# Mutating a helical minibinder against a bacterial DUF559 domain-containing protein

## Sequences and site

The target, a bacterial DUF559 domain-containing protein, had the sequence: MSALATRFLSLWKVAGGPELVAEHAFHPTRKWRFDFACKAARCAIELDGGAFLQFGGRHGRGMGMVKDCEKYRAAADLGWRIWRFTTKCITTEAVAMTAQSFRMAIKERKK

The starting 74-residue minibinder had the sequence: GEDEREYERELREKEEFIEIAEEFFKTLRRRIEQANNPEERKEAKAPFKAALRATVKAFMSDEEVEAFFKKYAQ

Predicted complex (target, then binder):
């Protein structure tokens, strides 16, 4: 487990976040996975620790961006809400608010 | 022994949890203090209440919770 994931999960535990499943496959035919998911909330977490690893302005072909768009559009069509975090975004406040959103989504979906 | 190693590990985990919880409550208290109306104040408090429940359930006695809360509340 990456250092980023470890920090996120430590904060998530303190925030009282609902149980998460790591590497959750969400699509019936494509091999896409969320880093973490709460099925009861239909909410997911994506940790983007490698956002700056593409040097040189070589967006190459933009295929990485195209595939991300496809993934997130498909997730939206399947009713998922996604929270994305980079290293600088994994803060106590952001994690606490996200955990609250997950809890409220569970409550809303049970009714 | 095995019981002593388990106790020591649990103690370290509790201390780490408490350190993170302290940062957490400082941040949430600041948000509550910055709220401009009752709706914002209620919204800021909800994550704080959830964190307190998690803290109580995980590692703290009622006395520890009260001391911790007093430290970070007015």
């Amino acid at each position: 487990m990456s250092a980023l994931a470890t920090r996120f999960l430590s904060l998530w535990k303190v925030a009282g976040g609902p149980e998460l499943v790591a590497e959750h496959a969400f699509h019936p035919t494509r091999k896409w996975r969320f880093d973490f998911a709460c099925k009861a909330a239909r909410c997911a977490i994506e940790l983007d620790g490698g956002a700056f690893l593409q040097f040189g302005g070589r967006h190459g072909r933009g295929m990485g961006m195209v595939k991300d768009c496809e993934k997130y559009r498909a997730a939206a069509d399947l009713g998922w809400r996604i929270w994305r975090f980079t290293t600088k975004c994994i803060t106590t406040e952001a994690v606490a608010m996200t955990a609250q959103s997950f809890r409220m989504a569970i409550k809303e979906r049970k009714k | 022994g095995e019981d002593e190693r388990e106790y020591e590990r649990e103690l370290r985990e509790k201390e780490e949890f408490i350190e993170i919880a302290e940062e957490f409550f400082k941040t949430l208290r600041r948000r509550i203090e910055q709220a401009n109306n009752p709706e914002e104040r209620k919204e800021a408090k909800a994550p704080f209440k959830a964190a307190l429940r998690a803290t109580v359930k995980a590692f703290m006695s009622d006395e520890e919770v009260e001391a911790f809360f007093k430290k970070y509340a007015q």

The site comprised two largely helical stretches of the target, S10 to G16 and T92 to M104, with nonpolar V14, A15 and A96 amid more polar residues. From the binder's first helix, F17, I20 and F24 gathered around target V14, while R31 formed a salt bridge with target E93. Its second helix reached target K13, Q100 and R103. All structures, and every judgement of a mutation's effect on binding, were computed rather than measured.

## Step 1: T55S

The predicted verdict on T55S was improved binding over the starting design. In the binder's second helix, T55 had made no stable target contact, whereas S55 hydrogen-bonded to the backbone of target K13 and V14 and rested against V14. Losing the methyl group may have let the hydroxyl approach. Elsewhere, binder I20 gained target S10 and L11, and binder F48 gained target A96, while binder E23 left target T92. The mutation was kept.

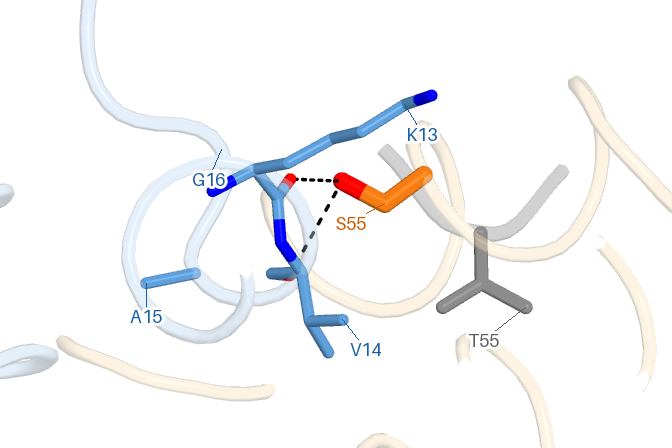
T55S beside target K13, V14, A15 and G16, with the old side chain gray, the new one orange and target residues blue. Here and below, any dashes link polar atoms that lie close in one sampled model; a bond that most other predictions lack is treated as absent in the text.

## Step 2: F17H+F48M

The complex bearing F17H+F48M was predicted to be far looser than that of the best design so far, and could not be modelled reliably. Binder F17 had covered target K13 and V14, and binder F48 had met target A96. The smaller, more polar histidine may have covered its patch poorly, although the methionine could also have contributed.

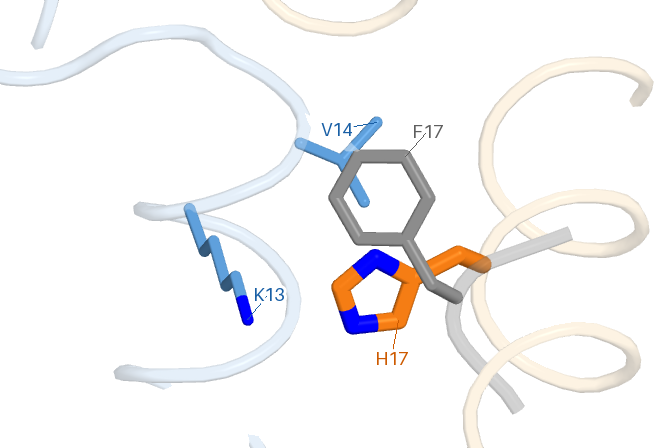
F17H beside target K13 and V14.

## Step 3: I20T+E23Q

The prediction marked I20T+E23Q as strongly affinity-reducing, with no dependable binding mode. In the first helix, I20 had lain against target S10, L11 and V14, and binder E23 had paired with target R7. Threonine offers less nonpolar surface and glutamine lacks the charge for a salt bridge, so either loss could have mattered.

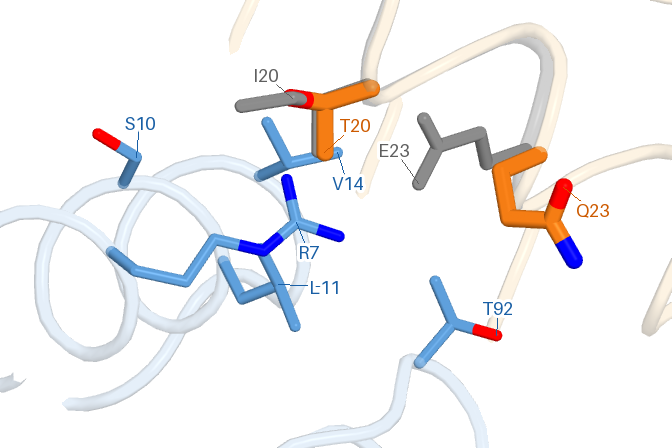
I20T+E23Q overlaid on the earlier pose, near target R7, S10, L11, V14 and T92.

## Step 4: F17Y+N37S+P47Q

With F17Y+N37S+P47Q, affinity was expected to fall sharply, and the binder's placement became uncertain. Binder F17 had contacted target K13 and V14, and binder P47 target A96 and M97, while N37, in a binder loop, had no lasting contact. A longer, polar glutamine may have suited the proline's nonpolar surroundings poorly, but its effect was not isolated.

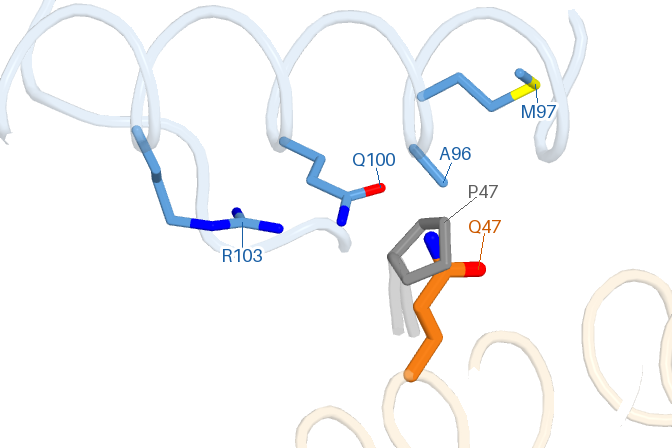
P47Q overlaid on the earlier pose, near target A96, M97, Q100 and R103.

## Step 5: A21V+R31F

The computed verdict on A21V+R31F was greatly reduced binding, without a credible complex. Phenylalanine could not replace the salt bridge from binder R31 to target E93. Valine also added branched bulk where binder A21 had only grazed target V14, so lost charge pairing and crowding were both plausible causes.

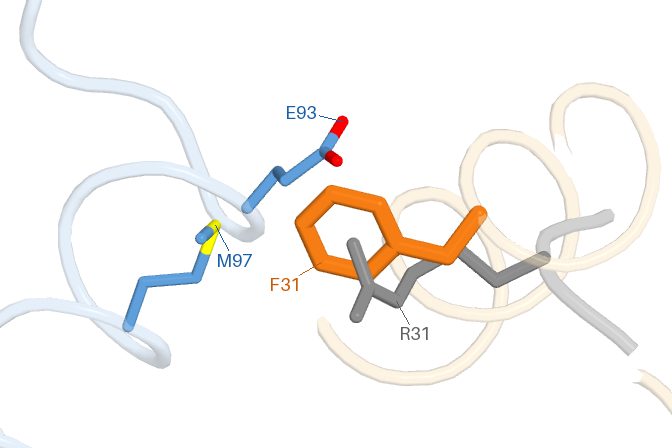
R31F overlaid on the earlier pose, near target E93 and M97.

## Step 6: I20L+F24M

The complex bearing I20L+F24M was modelled as tighter than that of the best design so far. Binder L20 retained target S10, L11 and V14, while binder M24 kept target V14, A15, T92 and A96 but gave up L11. Binder L28 replaced P47 and F48 against target A96, and binder R31 gained target M97. The reshaped nonpolar pair may have let the first helix settle better. Both mutations were carried forward.

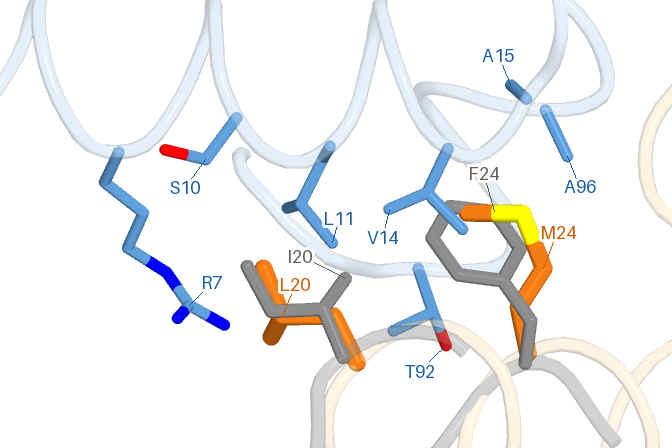
I20L+F24M among target S10, L11, V14, A15, T92 and A96.

## Step 7: E43N+P47A+L52A

The prediction classed E43N+P47A+L52A, all in the second helix, as affinity-enhancing. Binder E43 had lacked a stable contact, whereas N43 brushed target M97, Q100 and M104. Binder A47 kept the proline's contact with target M97 but lost Q100, and position 52 stayed outside the interface. Replacing proline may have steadied the helix, although no single mutation could be credited. All three were kept.

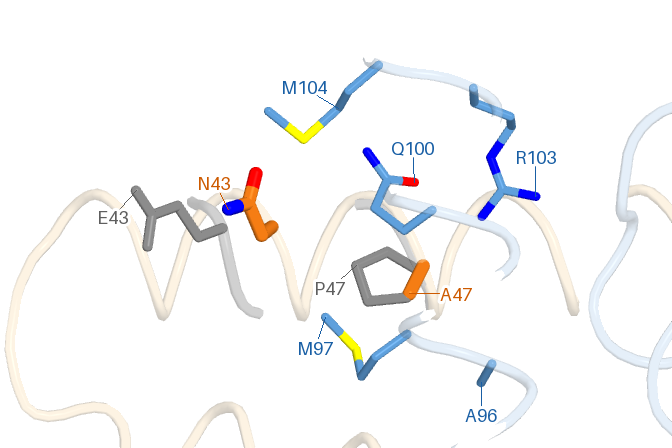
P47A and E43N beside target A96, M97, Q100, R103 and M104.

## Step 8: E16I

With E16I, affinity was predicted to decrease. Neither side chain at this first-helix position engaged the target consistently, and the only change was a new contact between binder A51 and target A15. The contacts did not explain the decline, and the mutation was dropped.

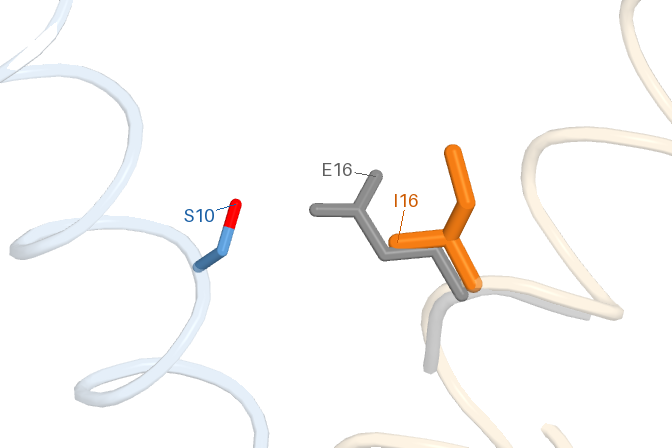
E16I near target S10.

## Step 9: F17L+A47E+A51Y

The predicted verdict on F17L+A47E+A51Y was much weaker binding, with no trustworthy arrangement of the chains. Leucine removed the ring that had covered target K13 and V14, and glutamate introduced charge beside target M97. Tyrosine greatly enlarged binder A51, which had lightly touched target V14 and A15. Any of these could have disrupted the fit.

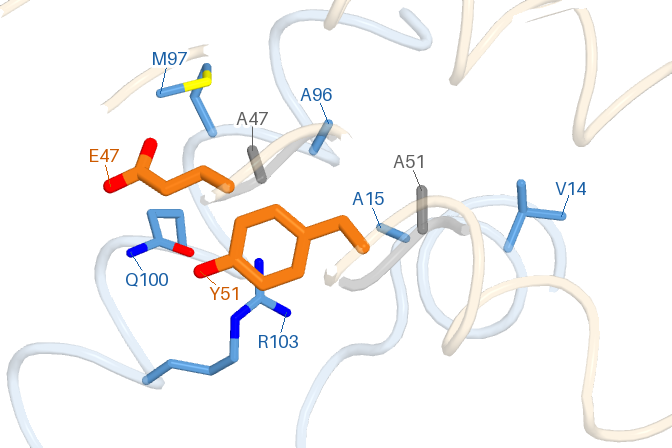
A51Y and A47E overlaid on the earlier pose, near target V14, A15, A96, M97, Q100 and R103.

## Step 10: M24I+A51V

The complex bearing M24I+A51V was computed to be far looser, and its geometry was unresolved. Binder M24 had bridged both stretches of the site, with binder A51 close to target V14 and A15. Both replacements branch next to the backbone, which may have hindered a close approach of the helices.

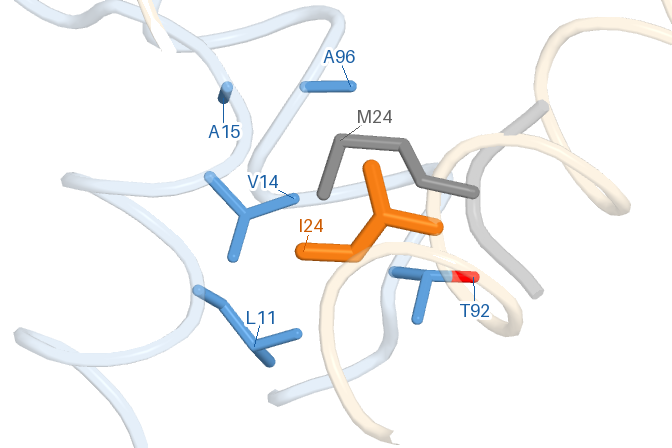
M24I overlaid on the earlier pose, near target L11, V14, A15, T92 and A96.

## Step 11: A21L+M24I+A58G

The prediction marked A21L+M24I+A58G as strongly affinity-reducing and gave no reliable placement. Binder A21 and A58 had only skimmed target V14 and K13, respectively. The recurrence of M24I cast suspicion on losing the bridging methionine, but leucine could have crowded the interface and glycine could have loosened the second helix.

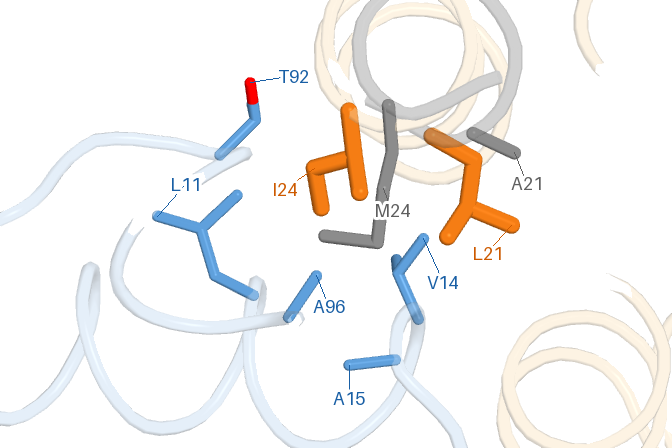
M24I and A21L overlaid on the earlier pose, near target L11, V14, A15, T92 and A96.

## Step 12: F17Y+P38E+D62E

With F17Y+P38E+D62E, affinity was expected to stay about the same. Binder Y17 preserved the contacts with target K13 and V14, while positions 38 and 62 remained outside the interface. Binder A51 gained target A15, and binder L20 lost target L11. Tyrosine thus appeared tolerable, pointing to P47Q or N37S in step 4, although the background differed. The mutations were not retained.

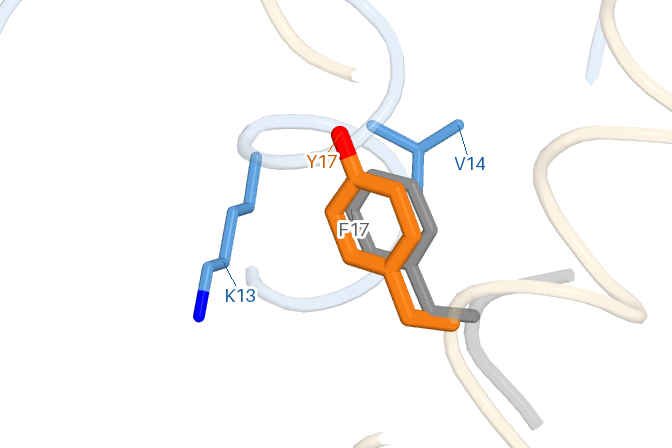
F17Y beside target K13 and V14.

## Step 13: A51W

The computed verdict on A51W was greatly reduced binding, with no convincing bound structure. Binder A51 had made only glancing contact with target V14 and A15, yet there was apparently no room for an indole ring. This single mutation supported crowding as an explanation for the earlier variants containing A51Y and A51V.

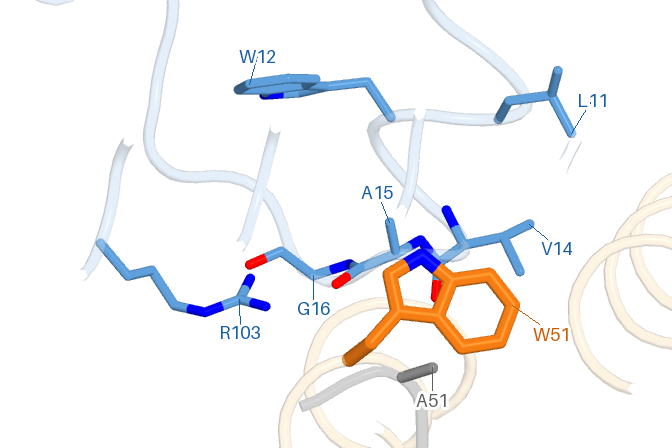
A51W overlaid on the earlier pose, near target L11, W12, V14, A15, G16 and R103.

## Step 14: T27H

The complex bearing T27H was predicted to be about as tight as that of the best design so far. In the first helix, T27 had hydrogen-bonded to target T92 and rested against E93, whereas histidine only brushed both. That hydrogen bond therefore seemed dispensable, though threonine stayed in place.

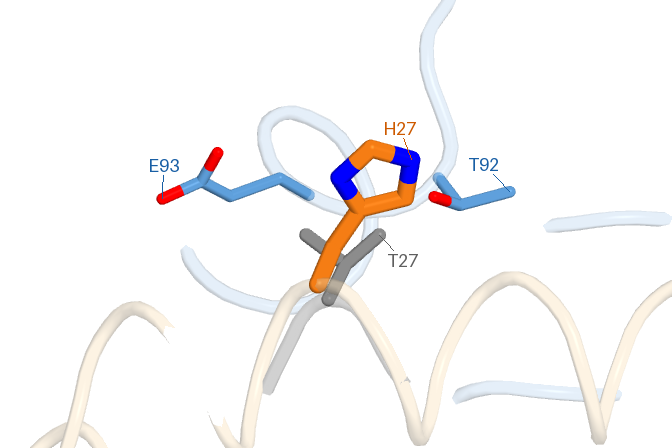
T27H beside target T92 and E93.

## Step 15: M24L+A50Q

The prediction classed M24L+A50Q as strongly affinity-reducing and left the binding mode uncertain. Branched leucine may have failed to match methionine's reach across target V14, A15, T92 and A96. Alternatively, glutamine may have been too large where binder A50 had grazed target A15, G16 and R103.

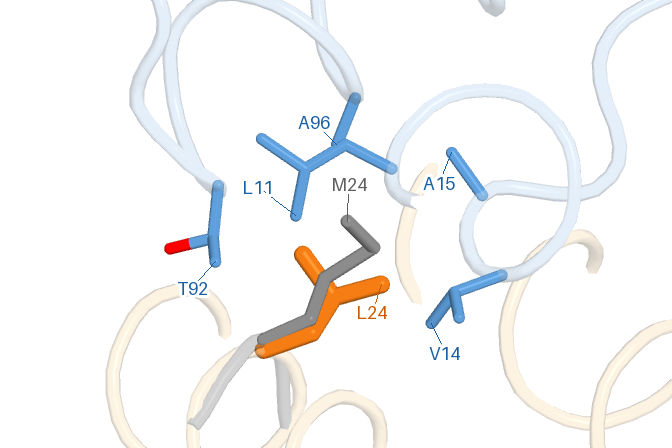
M24L among target L11, V14, A15, T92 and A96.

## Step 16: A46E+A58F+Y72Q

With A46E+A58F+Y72Q, affinity was predicted to increase. In the second helix, A46 had scarcely reached target Q100 and R103, whereas binder E46 hydrogen-bonded to target Q100. Binder F58 lay against target K13, which alanine had only brushed, and position 72, in the third helix, remained outside the interface. Longer side chains may have closed gaps at the margins, although their contributions were not separated. All three mutations were kept.

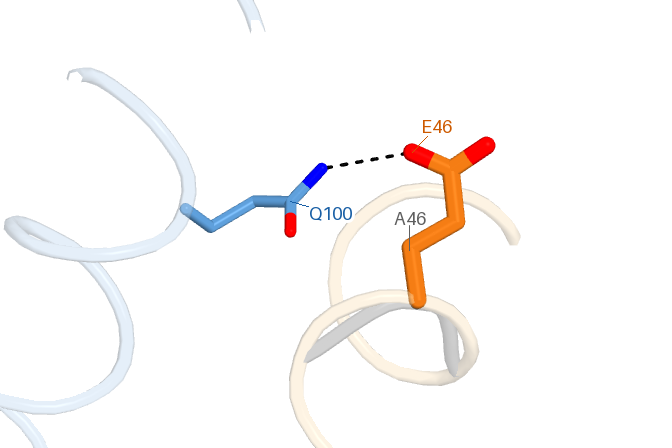
A46E beside target Q100.

## T55S+I20L+F24M+E43N+P47A+L52A+A46E+A58F+Y72Q

The best design overall combined steps 1, 6, 7 and 16. It was predicted to bind far better than the start, with a confidently modelled interface.

Its sequence was: GEDEREYERELREKEEFIELAEEMFKTLRRRIEQANNPEERKNAKEAFKAAARASVKFFMSDEEVEAFFKKQAQ

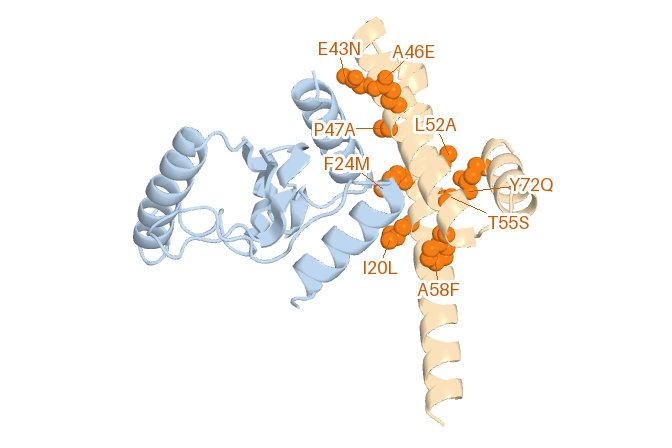
The final complex, with the target pale blue, the binder pale orange and side chains differing from the start as orange spheres.

The predictions favored a binder that covered target V14 and its neighbors with an aromatic ring at position 17, leucine at 20 and methionine at 24, the last extending to target T92 and A96. Around this nonpolar core, they favored serine at binder position 55 for the target backbone and arginine at 31 for target E93. Binder N43, E46 and A47 along target M104 and Q100, and binder F58 against target K13, completed the interface. Only S55 showed its benefit in isolation.

The predictions disfavored bulk at binder position 51 and, for unclear reasons, isoleucine at 16. Combined mutations argued more tentatively against enlarging binder A21 or A50, placing long polar side chains at 47, using isoleucine or leucine at 24, reducing nonpolar cover at 17 or 20, and removing the charges at 23 or 31.